# Mutating an antibody Fv against an ArsC family protein

The target, an ArsC family protein: MNIQIFGTKKSFDTKKAQRYFKERRIKFQFIDLKEKGMSKGELESVMRCVGGIDGVLDRDAKDQDTVALITYLAESQKFEKLLENQQVLREPIVRNGRQATVGYQPDVWKGWE

The starting Fv: VH: QVQLQESGPGLVKPSETLSLTCTVSGFSISSGLRHWVRQAPGKGLEWLGVIFSNGITFYNTPFTSRLTISVDTSKNQFSLKLSSVTAADTAVYYCARSRNMIFDHWGQGTLVTVSS VL: EIVLTQSPDFQSVTPKEKVTITCRASQSVRNYLHWYQQKPDQSPKLLIKHASERISGIPSRFSGSGSGTDFTLTINSLEAEDAATYYCQQAYGSPLTFGQGTKLEIK

The site combines the target's helical residues Gln64, Asp65, Ala68, Leu69, Thr71, Tyr72 and Lys81 with its loop residues Arg59, Asp60, Lys62, Asp63 and Leu73. Binder residues are marked HC (heavy chain) or LC (light chain) and numbered sequentially along each chain; unmarked residues belong to the target.

All structures and binding effects here are computed, not measured. Each variant is made from the best design so far, the incumbent, and compared with it.

## HC Asn100 to Gln, LC Arg30 to Gly, LC Ser94 to Ala

Does this variant show enhanced predicted affinity over the starting design? No, comparable.

In CDR-H3, HC Gln100 still rests against Gln64 but loses the backbone hydrogen bond to Asp65. LC Gly30 gives up a salt bridge to Asp60, while LC Ala94 meets Tyr72 as the serine does. The contacts do not explain why losing two polar links costs so little.

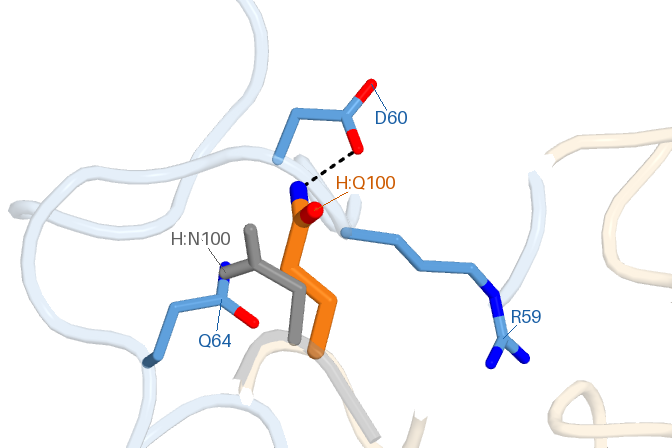
HC Asn100 to Gln, with the old side chain gray, the new one orange, and target Arg59, Asp60 and Gln64 blue. These views use one predicted model apiece and draw its polar contacts as dashes; some don't hold up in repeat predictions, and the text doesn't count them.

## LC Tyr32 to Glu

Would the Fv be expected to bind better or worse after LC Tyr32 to Glu? Neither, it should be similar.

This CDR-L1 tyrosine lies against Arg59 and Asp60 and hydrogen-bonds to the latter. Glutamate instead puts a negative charge near Asp60. That looks unfavorable, but solvent may screen the repulsion.

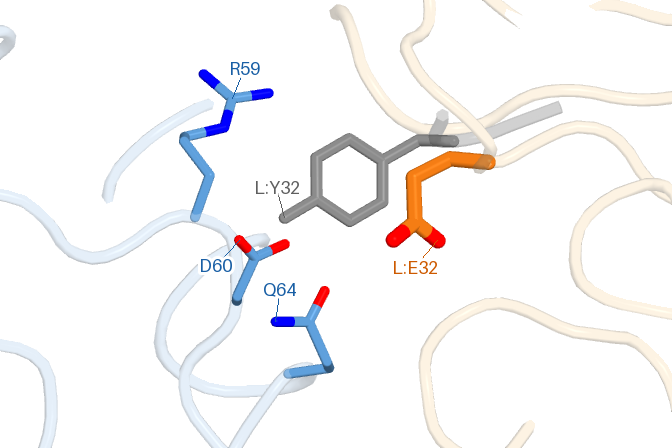
LC Tyr32 to Glu, with target Arg59, Asp60 and Gln64.

## HC Phe52 to Leu

Would HC Phe52 to Leu be a gain or a loss for modelled binding? Neither one.

The CDR-H2 ring covers Ala68 and Leu69, whereas leucine touches Asp65 and Leu69. Backbone hydrogen bonds appear from HC Ser53 to Asp65 and from LC Ala91 to Arg59, and LC Tyr92 reaches Asp54, while HC Asn100 leaves Gln64. Leucine plausibly preserves enough hydrophobic contact for these adjustments to balance.

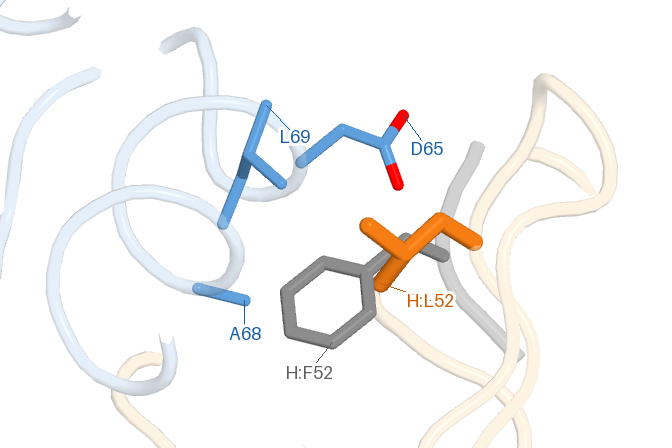
HC Phe52 to Leu, with target Asp65, Ala68 and Leu69.

## HC Leu33 to Tyr

Does HC Leu33 to Tyr make the predicted association less stable? Yes, it becomes less stable.

In CDR-H1, leucine sits against Asp65. Tyrosine keeps that contact, adds a hydrogen bond and reaches Ala68, while HC Val50 and HC Phe52 pick up Tyr72. These gains leave the decline unexplained, though accommodating a bulky polar ring may carry a cost.

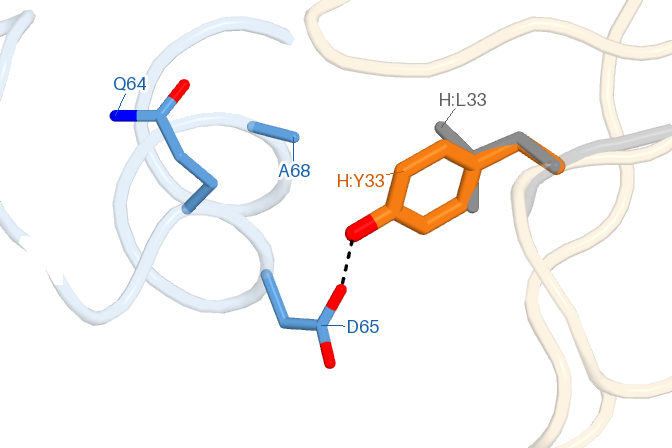
HC Leu33 to Tyr, with target Gln64, Asp65 and Ala68.

## HC Phe58 to Trp, LC Tyr92 to Asp, LC Ser94 to Val

Does computed binding rise after these mutations? No, it stays flat.

HC Phe58 spans Leu69, Tyr72 and Leu73, but tryptophan keeps only Tyr72, which LC Val94 also touches. LC Asp92 loses the tyrosine's packing and backbone hydrogen bond with Arg59. The Fv shifts, shedding contacts with Gln64, Ala68 and Leu69 while gaining others at Asp65, including a salt bridge from HC Arg34. The changes may cancel.

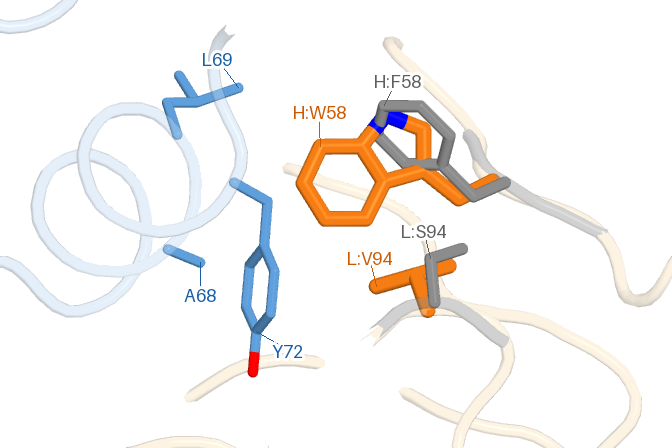
HC Phe58 to Trp and LC Ser94 to Val, with target Ala68, Leu69 and Tyr72.

## LC Arg30 to Asp

Does LC Arg30 to Asp reduce how well the Fv is predicted to hold the target? Yes, the hold is reduced.

The salt bridge to Asp60 disappears, and aspartate finds no lasting partner. The earlier glycine variant also loses that bridge without an overall penalty, so the negative charge may contribute here, although that variant's other mutations cloud the comparison.

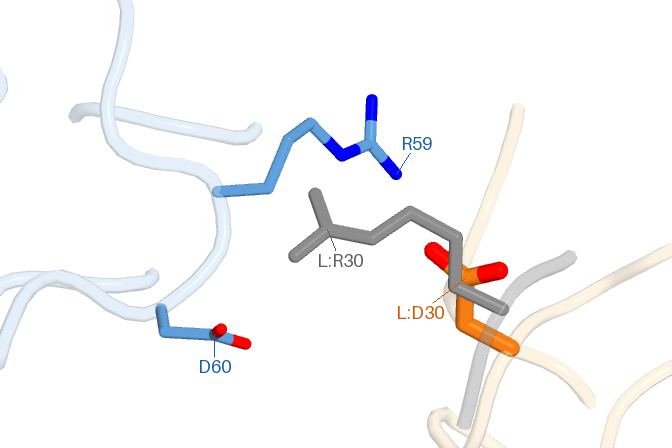
LC Arg30 to Asp, with target Arg59 and Asp60.

## LC Arg30 to Glu, LC Tyr32 to Arg, LC Tyr92 to Phe

Does this combination show enhanced predicted affinity over the incumbent? No, comparable.

LC Glu30 loses the Asp60 salt bridge, but LC Arg32 forms its own and hydrogen-bonds to the Arg59 backbone. LC Phe92 gives up the tyrosine's grip on Arg59 and only grazes it, Thr71 and Tyr72. Relocating the positive charge within CDR-L1 may offset these losses.

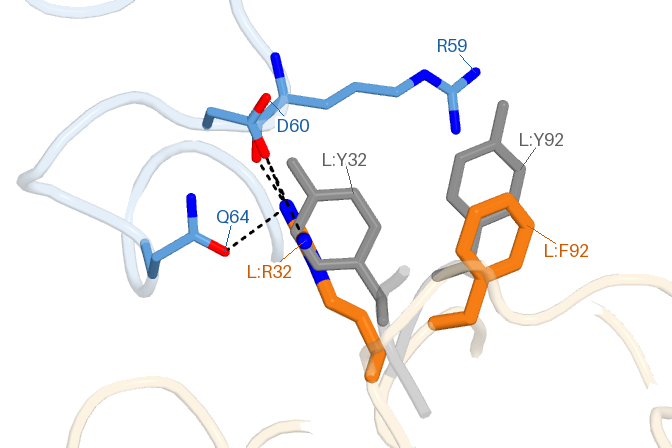
LC Tyr32 to Arg and LC Tyr92 to Phe, with target Arg59, Asp60 and Gln64.

## LC Ser94 to Met

Would the Fv bind better or worse after LC Ser94 to Met? Worse, according to the prediction.

In CDR-L3, methionine keeps serine's contact with Tyr72 and adds a backbone hydrogen bond to it, so the contacts offer no explanation. Perhaps ordering a long, flexible side chain costs more than it returns.

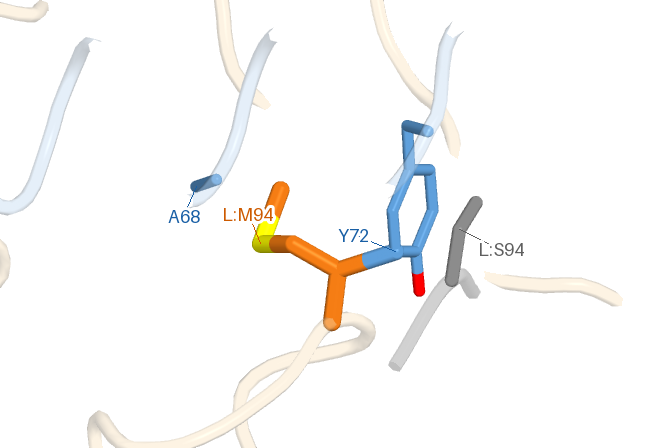
LC Ser94 to Met, with target Ala68 and Tyr72.

## HC Leu33 to Lys, LC Tyr32 to His, LC Leu96 to Trp

Would these mutations be a gain or a loss for modelled binding? A large loss.

In the incumbent, HC Leu33 meets Asp65, LC Tyr32 meets Arg59 and Asp60, and LC Leu96 brushes Tyr72. The variant cannot be placed reliably on the target, so its contacts are unknown and no single mutation can be blamed.

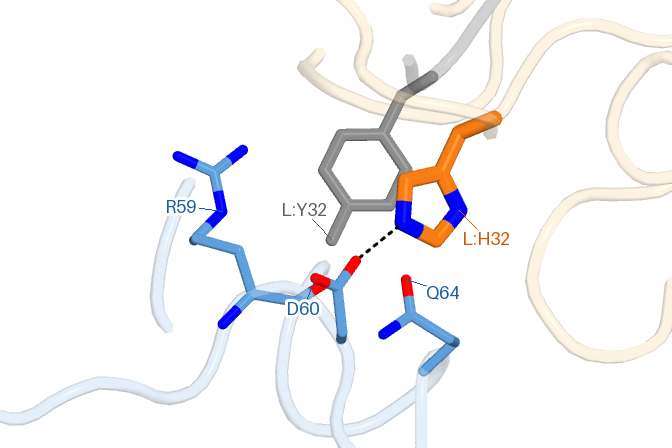
LC Tyr32 to His, with target Arg59, Asp60 and Gln64.

## LC Tyr32 to Arg

Does LC Tyr32 to Arg alone make the predicted association less stable? No, it becomes more stable.

Arginine replaces tyrosine's hydrogen bond to Asp60 with a salt bridge and leans on Gln64 instead of Arg59. With LC Arg30 retained, extra positive charge probably suits this acidic residue. The variant becomes the incumbent.

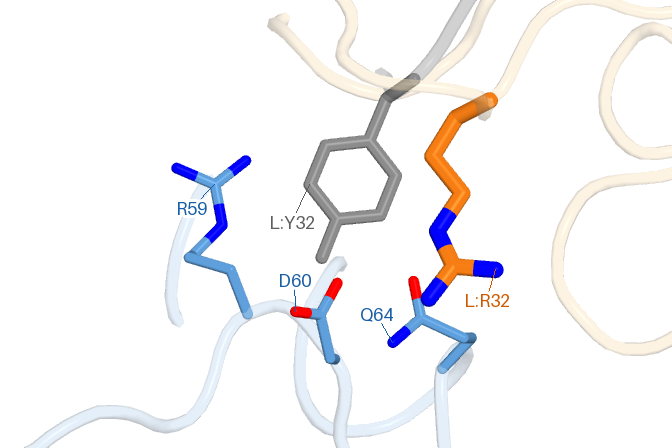
LC Tyr32 to Arg, with target Arg59, Asp60 and Gln64.

## HC Phe58 to Val, LC Arg32 to Asn, LC Ser94 to Trp

Does computed binding rise after this set of mutations? Yes, it rises.

Where serine touches only Tyr72, LC Trp94 lies against both Ala68 and Tyr72 and hydrogen-bonds to Thr71 and the Ala68 backbone. HC Val58 keeps Tyr72 but releases Leu69 and Leu73, and LC Asn32 trades the Asp60 salt bridge for a hydrogen bond to Gln64.

Tyr72 also gains HC Ile56 as a neighbor, while losing HC Met101 and backbone hydrogen bonds from LC Ala91 and LC Gly93. The smaller valine may make room for the indole, but this variant cannot apportion credit. All three mutations carry forward into the new incumbent.

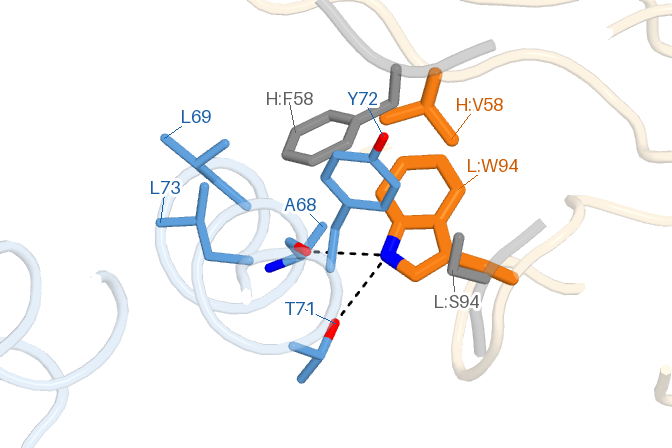
LC Ser94 to Trp and HC Phe58 to Val, with target Ala68, Leu69, Thr71, Tyr72 and Leu73.

## HC Phe52 to Val

Does HC Phe52 to Val reduce the expected hold on the target? Yes, the hold is greatly reduced.

Without the ring over Ala68 and Leu69, no trustworthy binding arrangement emerges. Valine may be too short to cover this patch, or its branching near the backbone may fit poorly.

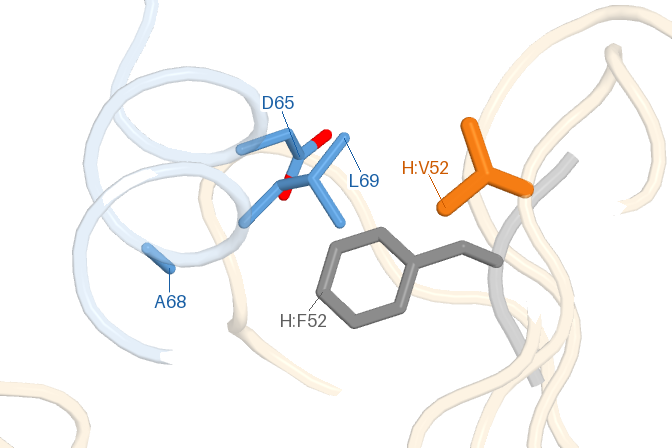
HC Phe52 to Val, with target Asp65, Ala68 and Leu69.

## HC Phe52 to Val, HC Ile56 to Pro, LC Tyr92 to Phe

Does this variant show enhanced predicted affinity over the incumbent? No, sharply diminished.

The mutations alter residues that touch Ala68, Leu69, Tyr72 and Arg59, and the resulting complex is too uncertain to interpret. HC Val52 alone already produces a large loss, so the effects of the other two cannot be separated out.

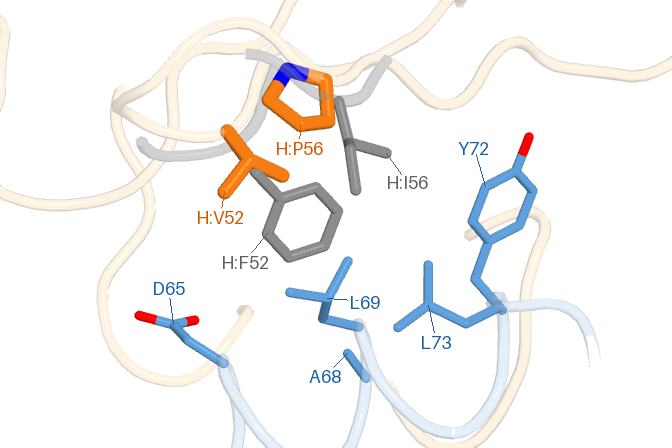
HC Ile56 to Pro and HC Phe52 to Val, with target Asp65, Ala68, Leu69, Tyr72 and Leu73.

## LC Trp94 to Ser

Would the Fv bind better or worse after LC Trp94 to Ser? Worse, as modelled.

Serine retains Tyr72 but loses the Ala68 packing and both hydrogen bonds. HC Trp47 and HC Met101 return to Tyr72 and HC Ile56 moves from it to Leu73, while CDR-H3 loses hydrogen bonds to Gln64 and Asp65. This reversion isolates the tryptophan as a contributor in this background, probably because its rigid ring combines a broad surface with a hydrogen-bond donor.

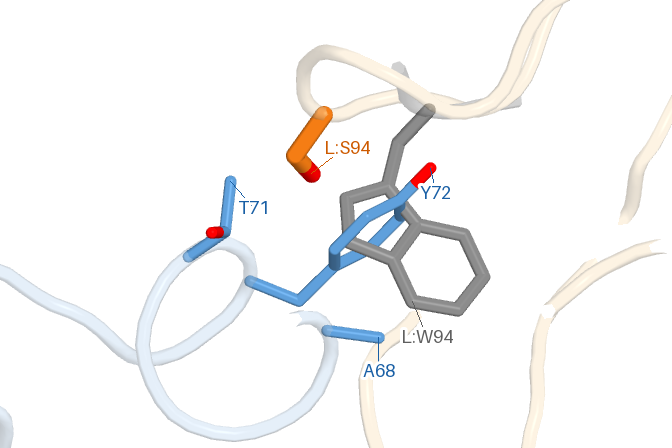
LC Trp94 to Ser, with target Ala68, Thr71 and Tyr72.

## HC Phe52 to Ile

Would HC Phe52 to Ile be a gain or a loss for predicted binding? A large loss.

Again the Fv has no dependable placement, so hydrophobicity alone seems insufficient over Ala68 and Leu69. Isoleucine shares valine's branching at the beta carbon, which the tolerated leucine lacks. That points to shape, although the leucine result comes from the starting design.

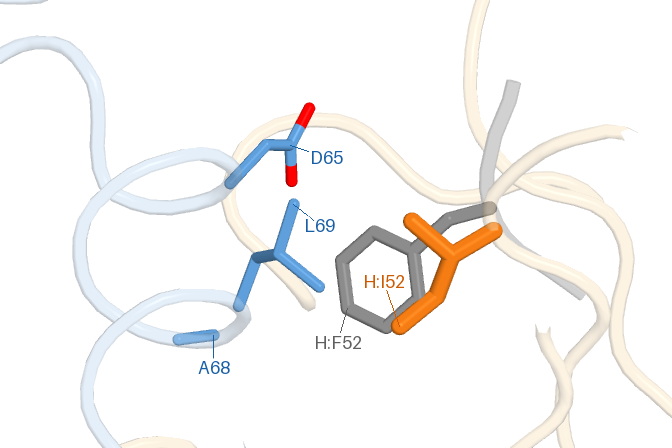
HC Phe52 to Ile, with target Asp65, Ala68 and Leu69.

## HC Leu33 to Thr, HC Phe52 to Asn, HC Thr57 to Asn

Do these mutations make the computed association less stable? Yes, far less stable.

Smaller polar residues replace the hydrophobic ones facing Asp65, Ala68 and Leu69, whereas the original HC Thr57 only skims Tyr72. No reliable complex is obtained. Losing HC Phe52 is a likely cause, but it is not isolated here.

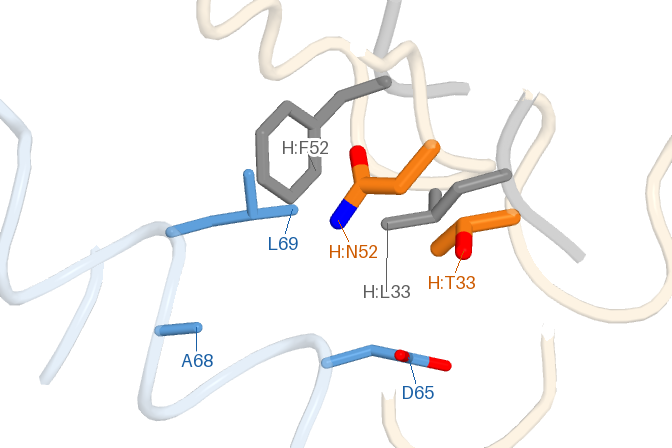
HC Phe52 to Asn and HC Leu33 to Thr, with target Asp65, Ala68 and Leu69.

## What the target wants from a binder

The best design overall: VH: QVQLQESGPGLVKPSETLSLTCTVSGFSISSGLRHWVRQAPGKGLEWLGVIFSNGITVYNTPFTSRLTISVDTSKNQFSLKLSSVTAADTAVYYCARSRNMIFDHWGQGTLVTVSS VL: EIVLTQSPDFQSVTPKEKVTITCRASQSVRNNLHWYQQKPDQSPKLLIKHASERISGIPSRFSGSGSGTDFTLTINSLEAEDAATYYCQQAYGWPLTFGQGTKLEIK

Relative to the start, it carries HC Phe58 to Val, LC Tyr32 to Asn and LC Ser94 to Trp. Its predicted binding is far better, and its interface is modelled with confidence.

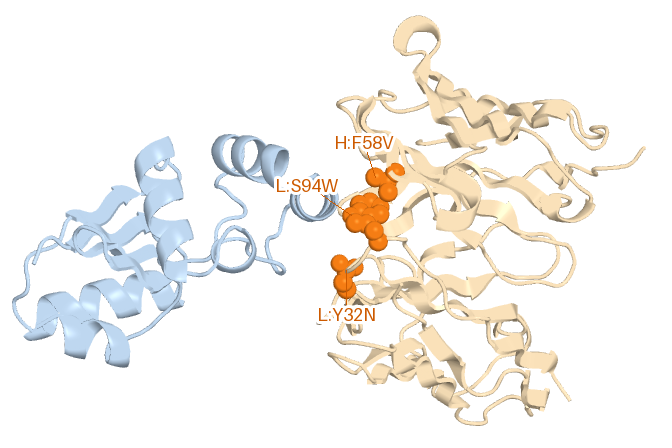
The final complex, with the target pale blue, the binder pale orange and side chains that differ from the start as orange spheres.

The predictions favor aromatic cover for the helical surface: HC Phe52 over Ala68 and Leu69, and LC Trp94 against Ala68, Thr71 and Tyr72. Aliphatic HC Ile56 and HC Val58 accompany them around Tyr72. At Gln64 and Asp65, the best design keeps HC Leu33's packing and the backbone-mediated hydrogen bonds of HC Asn100 and HC Met101.

At the loop, the predictions favor a positive partner for Asp60, supplied by LC Arg30, while LC Tyr92 rests on Arg59. LC position 32 is more permissive: arginine helps alone, and asparagine bonds to Gln64 in the best combination.

They disfavor beta-branched residues at HC position 52, tyrosine at HC position 33, aspartate at LC position 30 and methionine at LC position 94. Added contacts alone are a poor guide, since both that tyrosine and that methionine gain a hydrogen bond yet lower predicted binding.